Designing a minibinder against a DUF3291 protein

The target was a DUF3291 domain-containing protein from Bacteroidota.

Target sequence: MEYHLAQANIALFKAPLTDPVMKEFVDFLEPVNRFAEESKGFIWRLKDEQGRSASYIESPFKDDMMAVNISVREDLPSFKDFVYGSVHSYFLRNKKKWFDLKGTSLFVLWWLPKGELPTLEMAKEKLDALEANGASPSAFTLREFFDPTGKKIDV

Starting binder sequence: SLLEELFNKVVKIENAEDIKKIIDDIKEFIKESKDPKEKKGLQEALKVAQEAAKMDDEELQKAIKDLINNPKGDPEVTQVKLALLFAVKWVQDQ

Modelled complex:
């Protein structure tokens, strides 16, 4: 069975997306998301009904200030190329500008059977499992990574 | 590759002095390179770094968006160019 790599993360925005302090973040969303969609190995990302960032979707995480991102890529190399690329690195480096550093910030990976797509509910289950049990073959991180057979490997 | 080494240096830029040093480092890498494609990429990176150092915030944002929307040429070179633009912008934002 073939698997693809799913990723989800949550973080608290510093302010509502309509606040001027968030204007730069909002202005970059569309070009950055398009760049991500055109990257090698990209399969899917969570979007609102108009094809915008998941940041505009009502969240089952029960907080309008909660940024939720979900994406699917073919494999680990494709994910690493994107996450260590200059665009993603810039947003990571600017976390204090747009996100509440004292708030919740969580990140999870899992293997998704080819042809399936994640849901917000699935992502919440994976994040909850990671928090409750730590990394496992069903929900893991780059620091503690598992291959599709469930073996822990160094990445 | 010297482009990979350059990328790794650029992501660690923290201040205006680091930007001045990175421009000098690119010039040295151009002299060291024995691969014509790598050398051309380094020359493109040098031009971006020198131009970015003179840009204001609006110019930097436009240059970043333009490159994101229409990346041309070698993907490795594009990543280095974006990293340089972002580094200059990050330093100005401090």
């Amino acid at each position: 069975m073939e698997y693809h790599l799913a990723q989800a993360n949550i973080a608290l925005f510093k302010a509502p997306l309509t606040d001027p302090v968030m204007k730069e973040f909002v202005d970059f969303l569309e070009p950055v998301n398009r760049f991500a969609e055109e990257s090698k190995g990209f399969i899917w990302r969570l979007k609102d009904e108009q094809g915008r960032s998941a940041s505009y979707i009502e969240s089952p995480f029960k907080d309008d200030m909660m940024a939720v991102n979900i994406s699917v890529r073919e494999d680990l190399p494709s994910f690493k190329d994107f996450v260590y690329g200059s665009v993603h690195s810039y947003f990571l480096r600017n976390k204090k500008k747009w996100f509440d550093l004292k708030g919740t910030s969580l990140f999870v990976l899992w293997w998704l059977p080819k042809g399936e797509l994640p849901t917000l509910e699935m992502a919440k289950e994976k994040l909850d499992a990671l928090e409750a049990n730590g990394a496992s073959p069903s929900a893991f991180t780059l620091r503690e990574f598992f291959d599709p057979t469930g073996k822990k490997i160094d990445v | 590759s010297l482009l990979e080494e350059l990328f790794n240096k650029v992501v660690k830029i923290e201040n205006a002095e680091d930007i001045k040093k990175i421009i000098d480092d690119i010039k040295e890498f151009i002299k060291e390179s024995k691969d014509p494609k790598e050398k051309k990429g380094l020359q493109e990176a040098l031009k971006v770094a020198q131009e970015a150092a003179k840009m204001d915030d609006e110019e930097l944002q436009k240059a970043i968006k333009d490159l994101i929307n229409n990346p041309k040429g070698d993907p490795e070179v594009t990543q280095v160019k974006l990293a340089l633009l972002f580094a200059v912008k990050w330093v100005q934002d401090q």

All structures and binding outcomes here were predicted by computation, and none was measured in an experiment.

Trial 1. K89G had a large predicted consequence for complex formation: a loss relative to the template, meaning the best design so far (here the starting binder). Lys89, on binder helix 5, had rested against target Glu24 and Tyr90 and formed a salt bridge with Glu24, despite the like charge of target Lys97 nearby. The glycine variant could not be placed reliably on the target. Glycine both removes the side chain and tends to destabilize helices, and either effect may have contributed. Lys89 stayed.

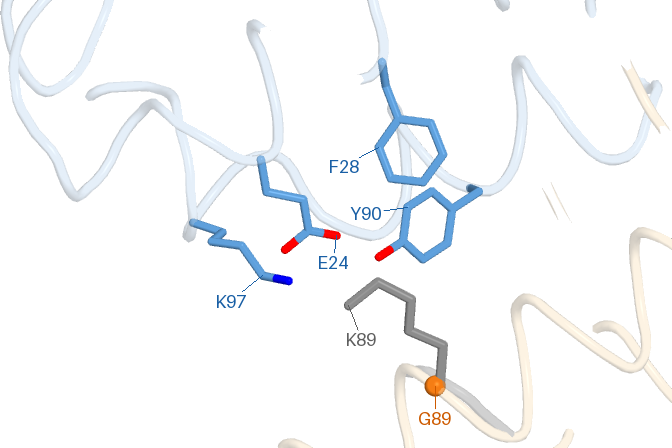
K89G laid onto the template's pose, with the old side chain in gray, the new residue in orange, and target Glu24, Phe28, Tyr90 and Lys97 in blue. In every panel, a dashed line is a polar contact in that particular model; only those that persist from model to model count as bonds in the text.

Trial 2. I68N, compared with the template, was predicted to reduce affinity sharply. Ile68, on binder helix 4, had sat against a hydrophobic patch made of target Pro31, Phe35 and Val87. With asparagine, no trustworthy bound arrangement emerged. A polar amide is costly to bury without hydrogen-bond partners, which probably made it a poor match for this patch. The edit was dropped.

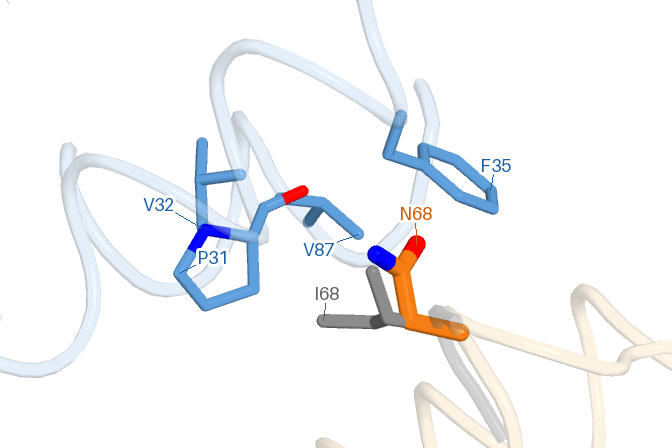
I68N laid onto the template's pose, with target Pro31, Val32, Phe35 and Val87.

Trial 3. Against the target, the D93E form was predicted to perform on a par with the template. Asp93, near the end of binder helix 5, formed a salt bridge with target Lys97 while lying close to the negative charge of target Glu24. The longer glutamate kept both relationships and added a hydrogen bond to target Tyr90. That bond brought no evident benefit, and Asp93 remained.

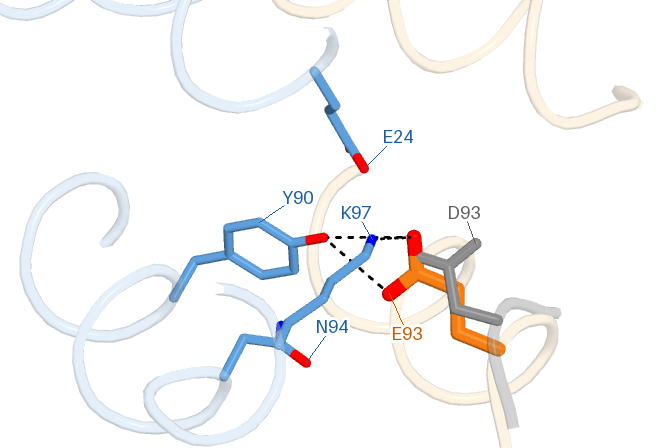
D93E with target Glu24, Tyr90, Asn94 and Lys97.

Trial 4. With I13V on the binder, predicted affinity roughly matched the template's. This loop residue made a hydrogen bond to target Arg93 through its backbone, both before and after the edit. A backbone contact need not depend on side-chain length, which likely explained the tolerance. Ile13 was retained.

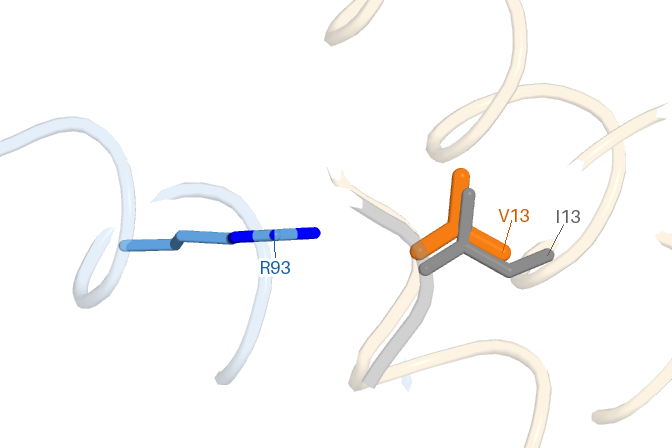
I13V beside target Arg93.

Trial 5. For Q79E, the predicted consequence for complex formation was a gain. Gln79, on binder helix 5, had hydrogen-bonded to both the backbone and the side chain of target Ser86, and glutamate did the same. The contacts alone therefore did not explain the gain, although a charged carboxylate may accept stronger hydrogen bonds than a neutral amide of similar shape. Q79E was carried into the template.

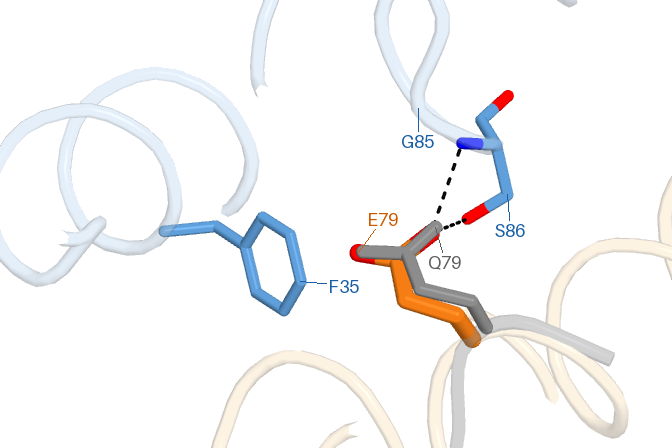
Q79E with target Phe35, Gly85 and Ser86.

Trial 6. K65I was predicted to enhance affinity over the updated template. There, Lys65 on binder helix 4 lay against target Asp27 and Phe28 and formed a salt bridge with Asp27. Isoleucine gave up Asp27, kept Phe28 and reached target Pro31. Covering these nonpolar rings was apparently worth more than the ion pair, perhaps because water competes strongly with salt bridges at a protein's surface. K65I joined Q79E in the template.

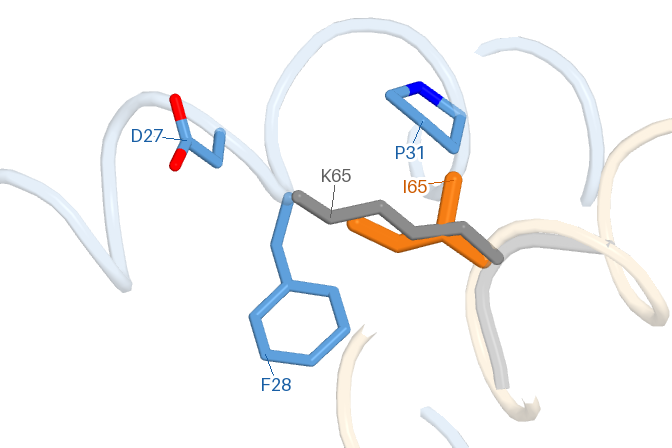
K65I with target Asp27, Phe28 and Pro31.

Trial 7. The Q61R form performed worse than the template in the predictions. Gln61, on binder helix 4, had leaned on target Phe28, whereas arginine lay against target Glu24 instead. Despite their opposite charges, the two formed no salt bridge, so the edit seemed to surrender contact with the aromatic ring for little return. Gln61 stayed.

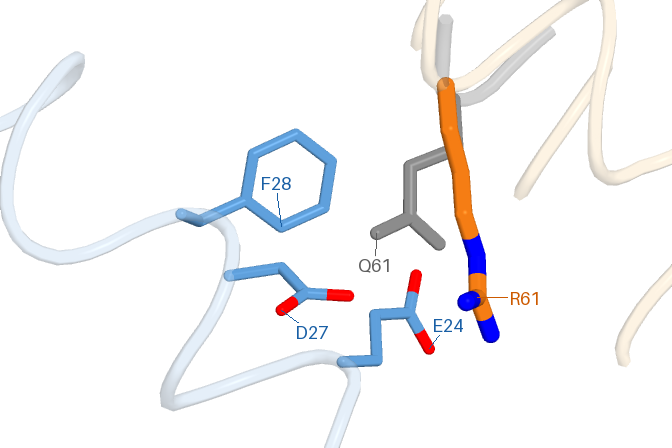
Q61R with target Glu24, Asp27 and Phe28.

Trial 8. With I68L on the binder, predicted affinity increased greatly relative to the template. Isoleucine at this helix 4 position had been touching target Pro31 and Phe35, and leucine kept these while adding target Val32. Elsewhere, binder Gln61 gained a hydrogen bond to target Asp27, and binder Pro71 and Thr78 came against target Phe35. Leucine has the same volume as isoleucine but branches farther from the backbone, a shape that plausibly let the surrounding surfaces settle together. I68L was carried forward.

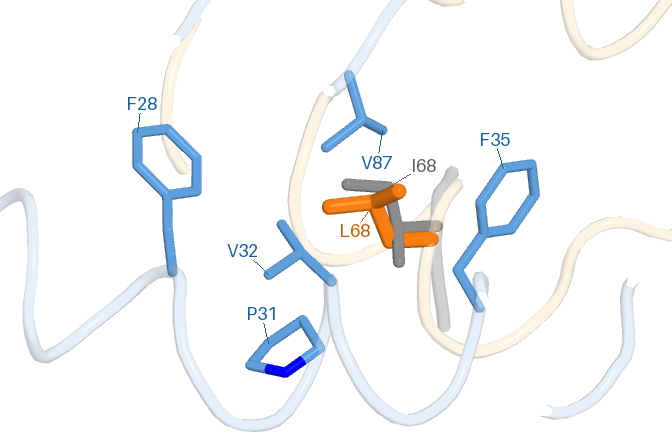
I68L with target Phe28, Pro31, Val32, Phe35 and Val87.

Trial 9. L68F brought a large predicted loss in complex formation. Phenylalanine kept leucine's contacts with target Pro31, Val32 and Phe35 and also reached target Val87, but binder Phe86 lost its own contact with Val87. The larger ring may have crowded the site at its neighbour's expense. Together with the asparagine and isoleucine results, this suggested that binder position 68 needed a particular size and shape as well as hydrophobicity. Leu68 remained.

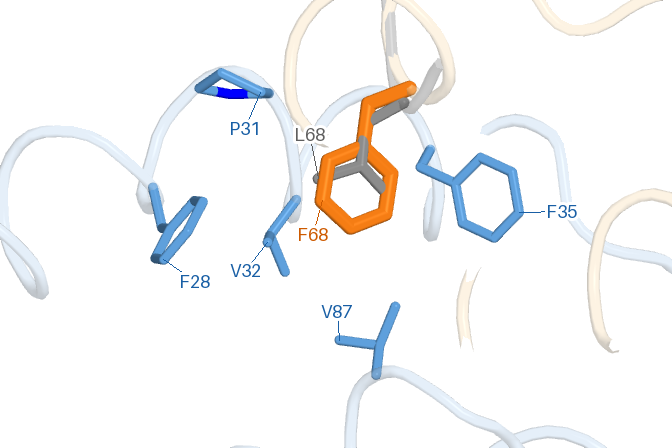
L68F with target Phe28, Pro31, Val32, Phe35 and Val87.

Trial 10. D93Y, compared with the template, was predicted to preserve affinity. Tyrosine on binder helix 5 replaced the salt bridge to target Lys97 with simple packing against that lysine, and it removed the negative charge near target Glu24. The lost attraction and the relieved repulsion may have offset each other, or both may have been small. The edit was not adopted.

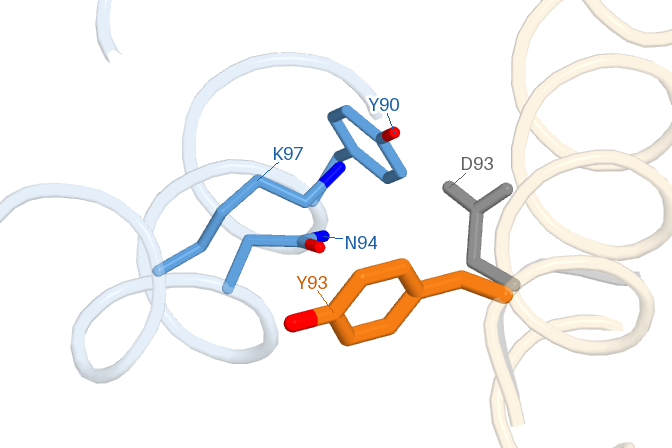
D93Y with target Tyr90, Asn94 and Lys97.

Trial 11. Against the target, the F7M form was computed to do about as well as the template. Phe7, on binder helix 1, had rested on target Gly85 and Ser86, while methionine made no consistent contact with the target. The ring's contacts thus appeared to contribute little, a reminder that touching the target does not make a residue essential. Phe7 was kept.

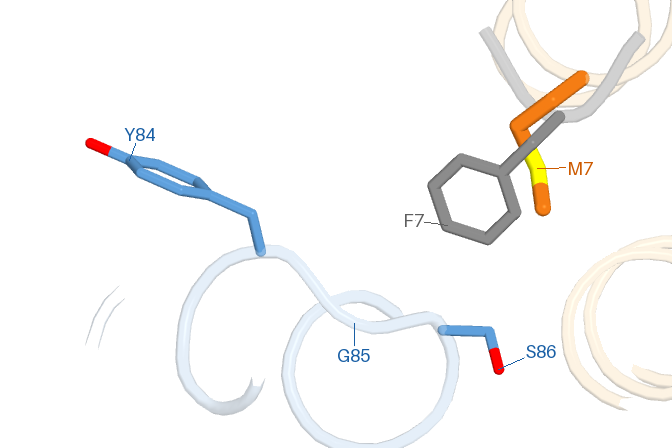
F7M with target Tyr84, Gly85 and Ser86.

Trial 12. With F86Y on the binder, predicted affinity decreased relative to the template. Both rings, projecting from binder helix 5, lay against target Ser86, Val87 and Tyr90, so the contacts offered no direct explanation. Tyrosine's hydroxyl gained no hydrogen bond to the target and may have been costly to withdraw from water. The edit was dropped.

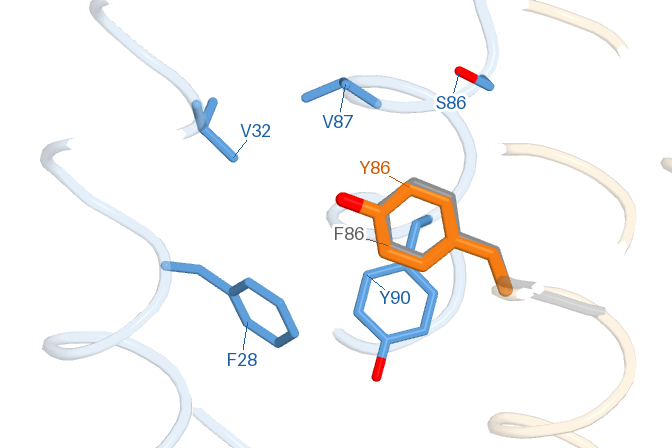
F86Y with target Phe28, Val32, Ser86, Val87 and Tyr90.

Trial 13. D93I made no clear difference to predicted complex formation. Isoleucine lost aspartate's salt bridge and only grazed target Tyr90, Asn94 and Lys97. Since aspartate, glutamate, tyrosine and isoleucine all fared similarly, binder position 93 looked like a permissive spot at the rim of the interface. The template kept Asp93.

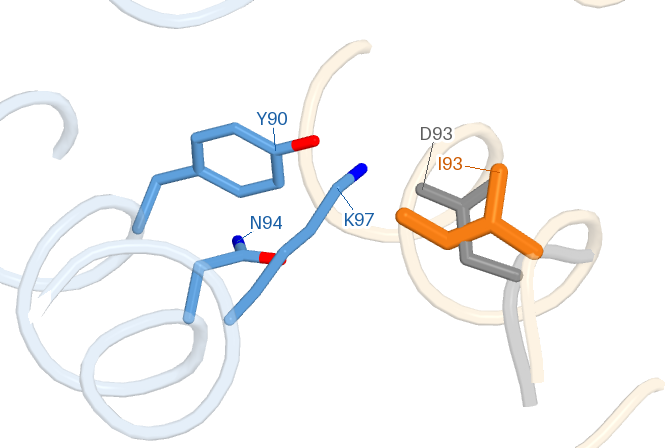
D93I with target Tyr90, Asn94 and Lys97.

Trial 14. W90L was predicted to leave affinity about where the template had it. Trp90, on binder helix 5, had contacted target Tyr90 and Arg93, and leucine kept both while adding target Asn94. The backbone of binder Val11 gained a hydrogen bond to target Arg93, but binder Gln61 lost its bond to target Asp27, and binder Asp57 came near the like-charged target Glu24. These shifts may have balanced out, and the large indole ring appeared dispensable. The edit was not carried forward.

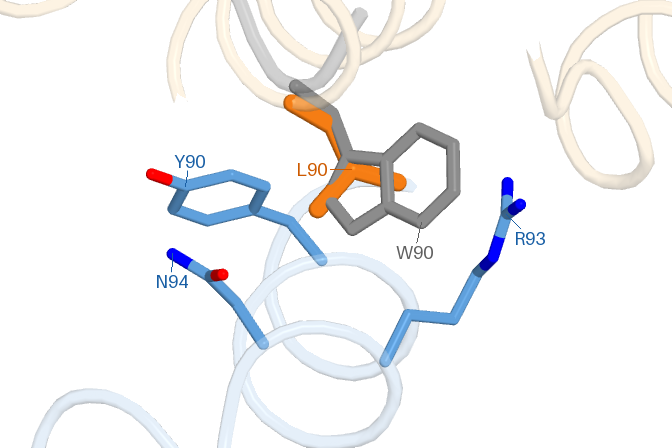
W90L with target Tyr90, Arg93 and Asn94.

Trial 15. The V11A form performed level with the template in the predictions. Val11, on binder helix 1, made only glancing contact with target Arg93, as did alanine. Trimming the side chain probably removed little that the interface used. Val11 stayed.

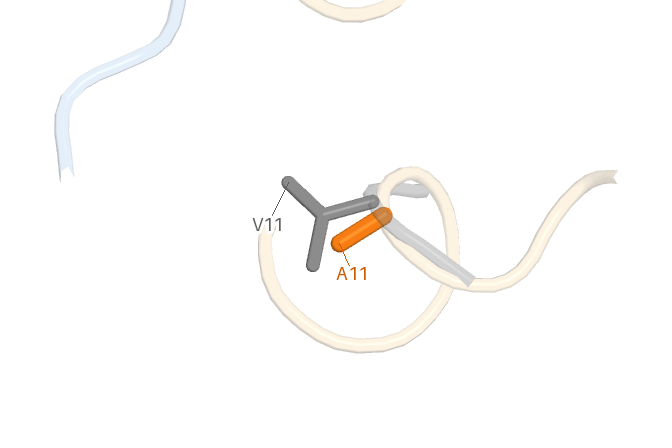
V11A on the binder, with no target residue close enough to be drawn.

Trial 16. With E14K on the binder, modelled affinity was comparable to the template's. Reversing a charge near target Arg93 might have been expected to matter, but this loop residue only brushed the arginine as either glutamate or lysine. There was no salt bridge to lose, and water presumably screened the charges. Glu14 was retained.

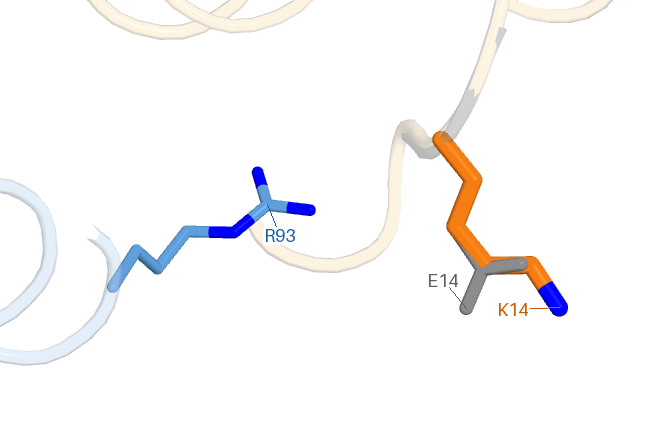
E14K beside target Arg93.

Trial 17. For I64Y, the predicted consequence for complex formation was a loss. Ile64, on binder helix 4, had sat against target Phe28. Tyrosine kept that contact, reached target Tyr90 and hydrogen-bonded to target Glu24. Binder Leu68 also gained contact with Phe28, and binder Trp90 bonded to the backbone of target Arg93. However, binder Gln61 and Ile65 both came away from Phe28, and Gln61 lost its bond to target Asp27. The bulky ring seemed to disturb an arrangement worth more than the contacts it added. Ile64 remained.

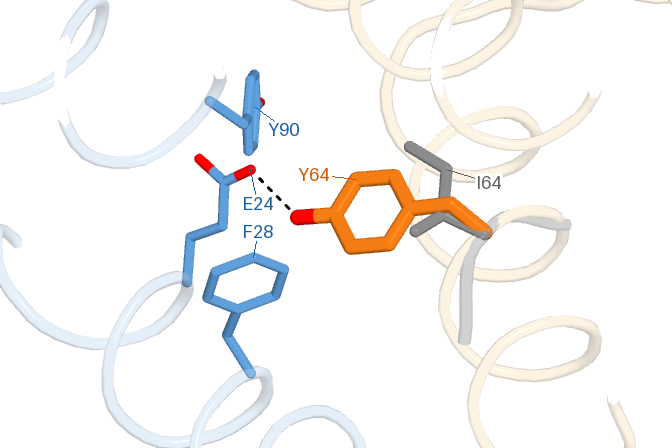
I64Y with target Glu24, Phe28 and Tyr90.

Trial 18. E79I, compared with the template, was predicted to reduce affinity. Glu79, on binder helix 5, had hydrogen-bonded to the backbone and side chain of target Ser86. Isoleucine's side chain could form neither bond and scarcely reached the serine. Losing those bonds was the likely cause, consistent with a site that favored a strong hydrogen-bond acceptor. Glu79 was kept.

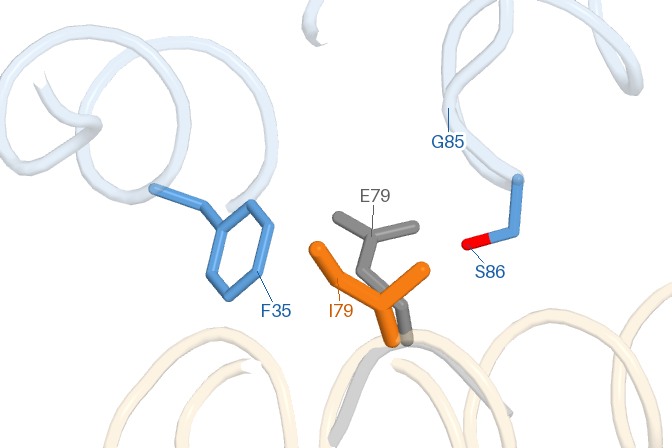
E79I with target Phe35, Gly85 and Ser86.

The best design overall was the template established in trial 8, which carried Q79E, K65I and I68L. It was predicted to bind far better than the starting binder, and its interface was modelled with confidence.

Final binder sequence: SLLEELFNKVVKIENAEDIKKIIDDIKEFIKESKDPKEKKGLQEALKVAQEAAKMDDEELQKAIIDLLNNPKGDPEVTEVKLALLFAVKWVQDQ

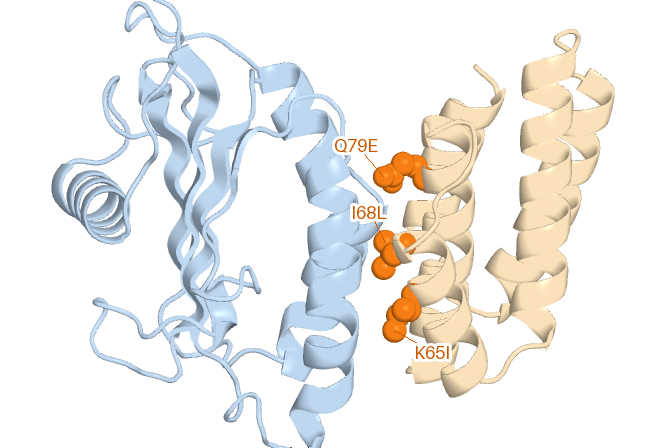
The whole final complex, with the target in pale blue, the binder in pale orange and the side chains changed by K65I, I68L and Q79E as orange spheres.

The predictions favored an interface carried by binder helices 4 and 5. On helix 4 they favored medium-sized aliphatic side chains against target Phe28, Pro31, Val32 and Phe35: isoleucine at binder positions 64 and 65 and, above all, leucine at 68. Glutamine at 61 supported this patch by touching target Phe28 and bonding to target Asp27. On helix 5 they favored glutamate at 79 to accept hydrogen bonds from target Ser86, phenylalanine at 86 against target Ser86, Val87 and Tyr90, and lysine at 89 to pair with target Glu24, although that lysine was compared only with glycine.

Binder positions 7, 11, 13, 14, 90 and 93 tolerated the replacements tried without benefiting from them. The predictions weighed most heavily against a polar amide or an aromatic ring at binder position 68 and against glycine at 89. They also disfavored arginine at 61, tyrosine at 64 or 86, and a nonpolar side chain such as isoleucine at 79. In the hydrophobic centre of this interface, they favored side chains that fitted alongside their neighbours over larger ones that reached more of the target.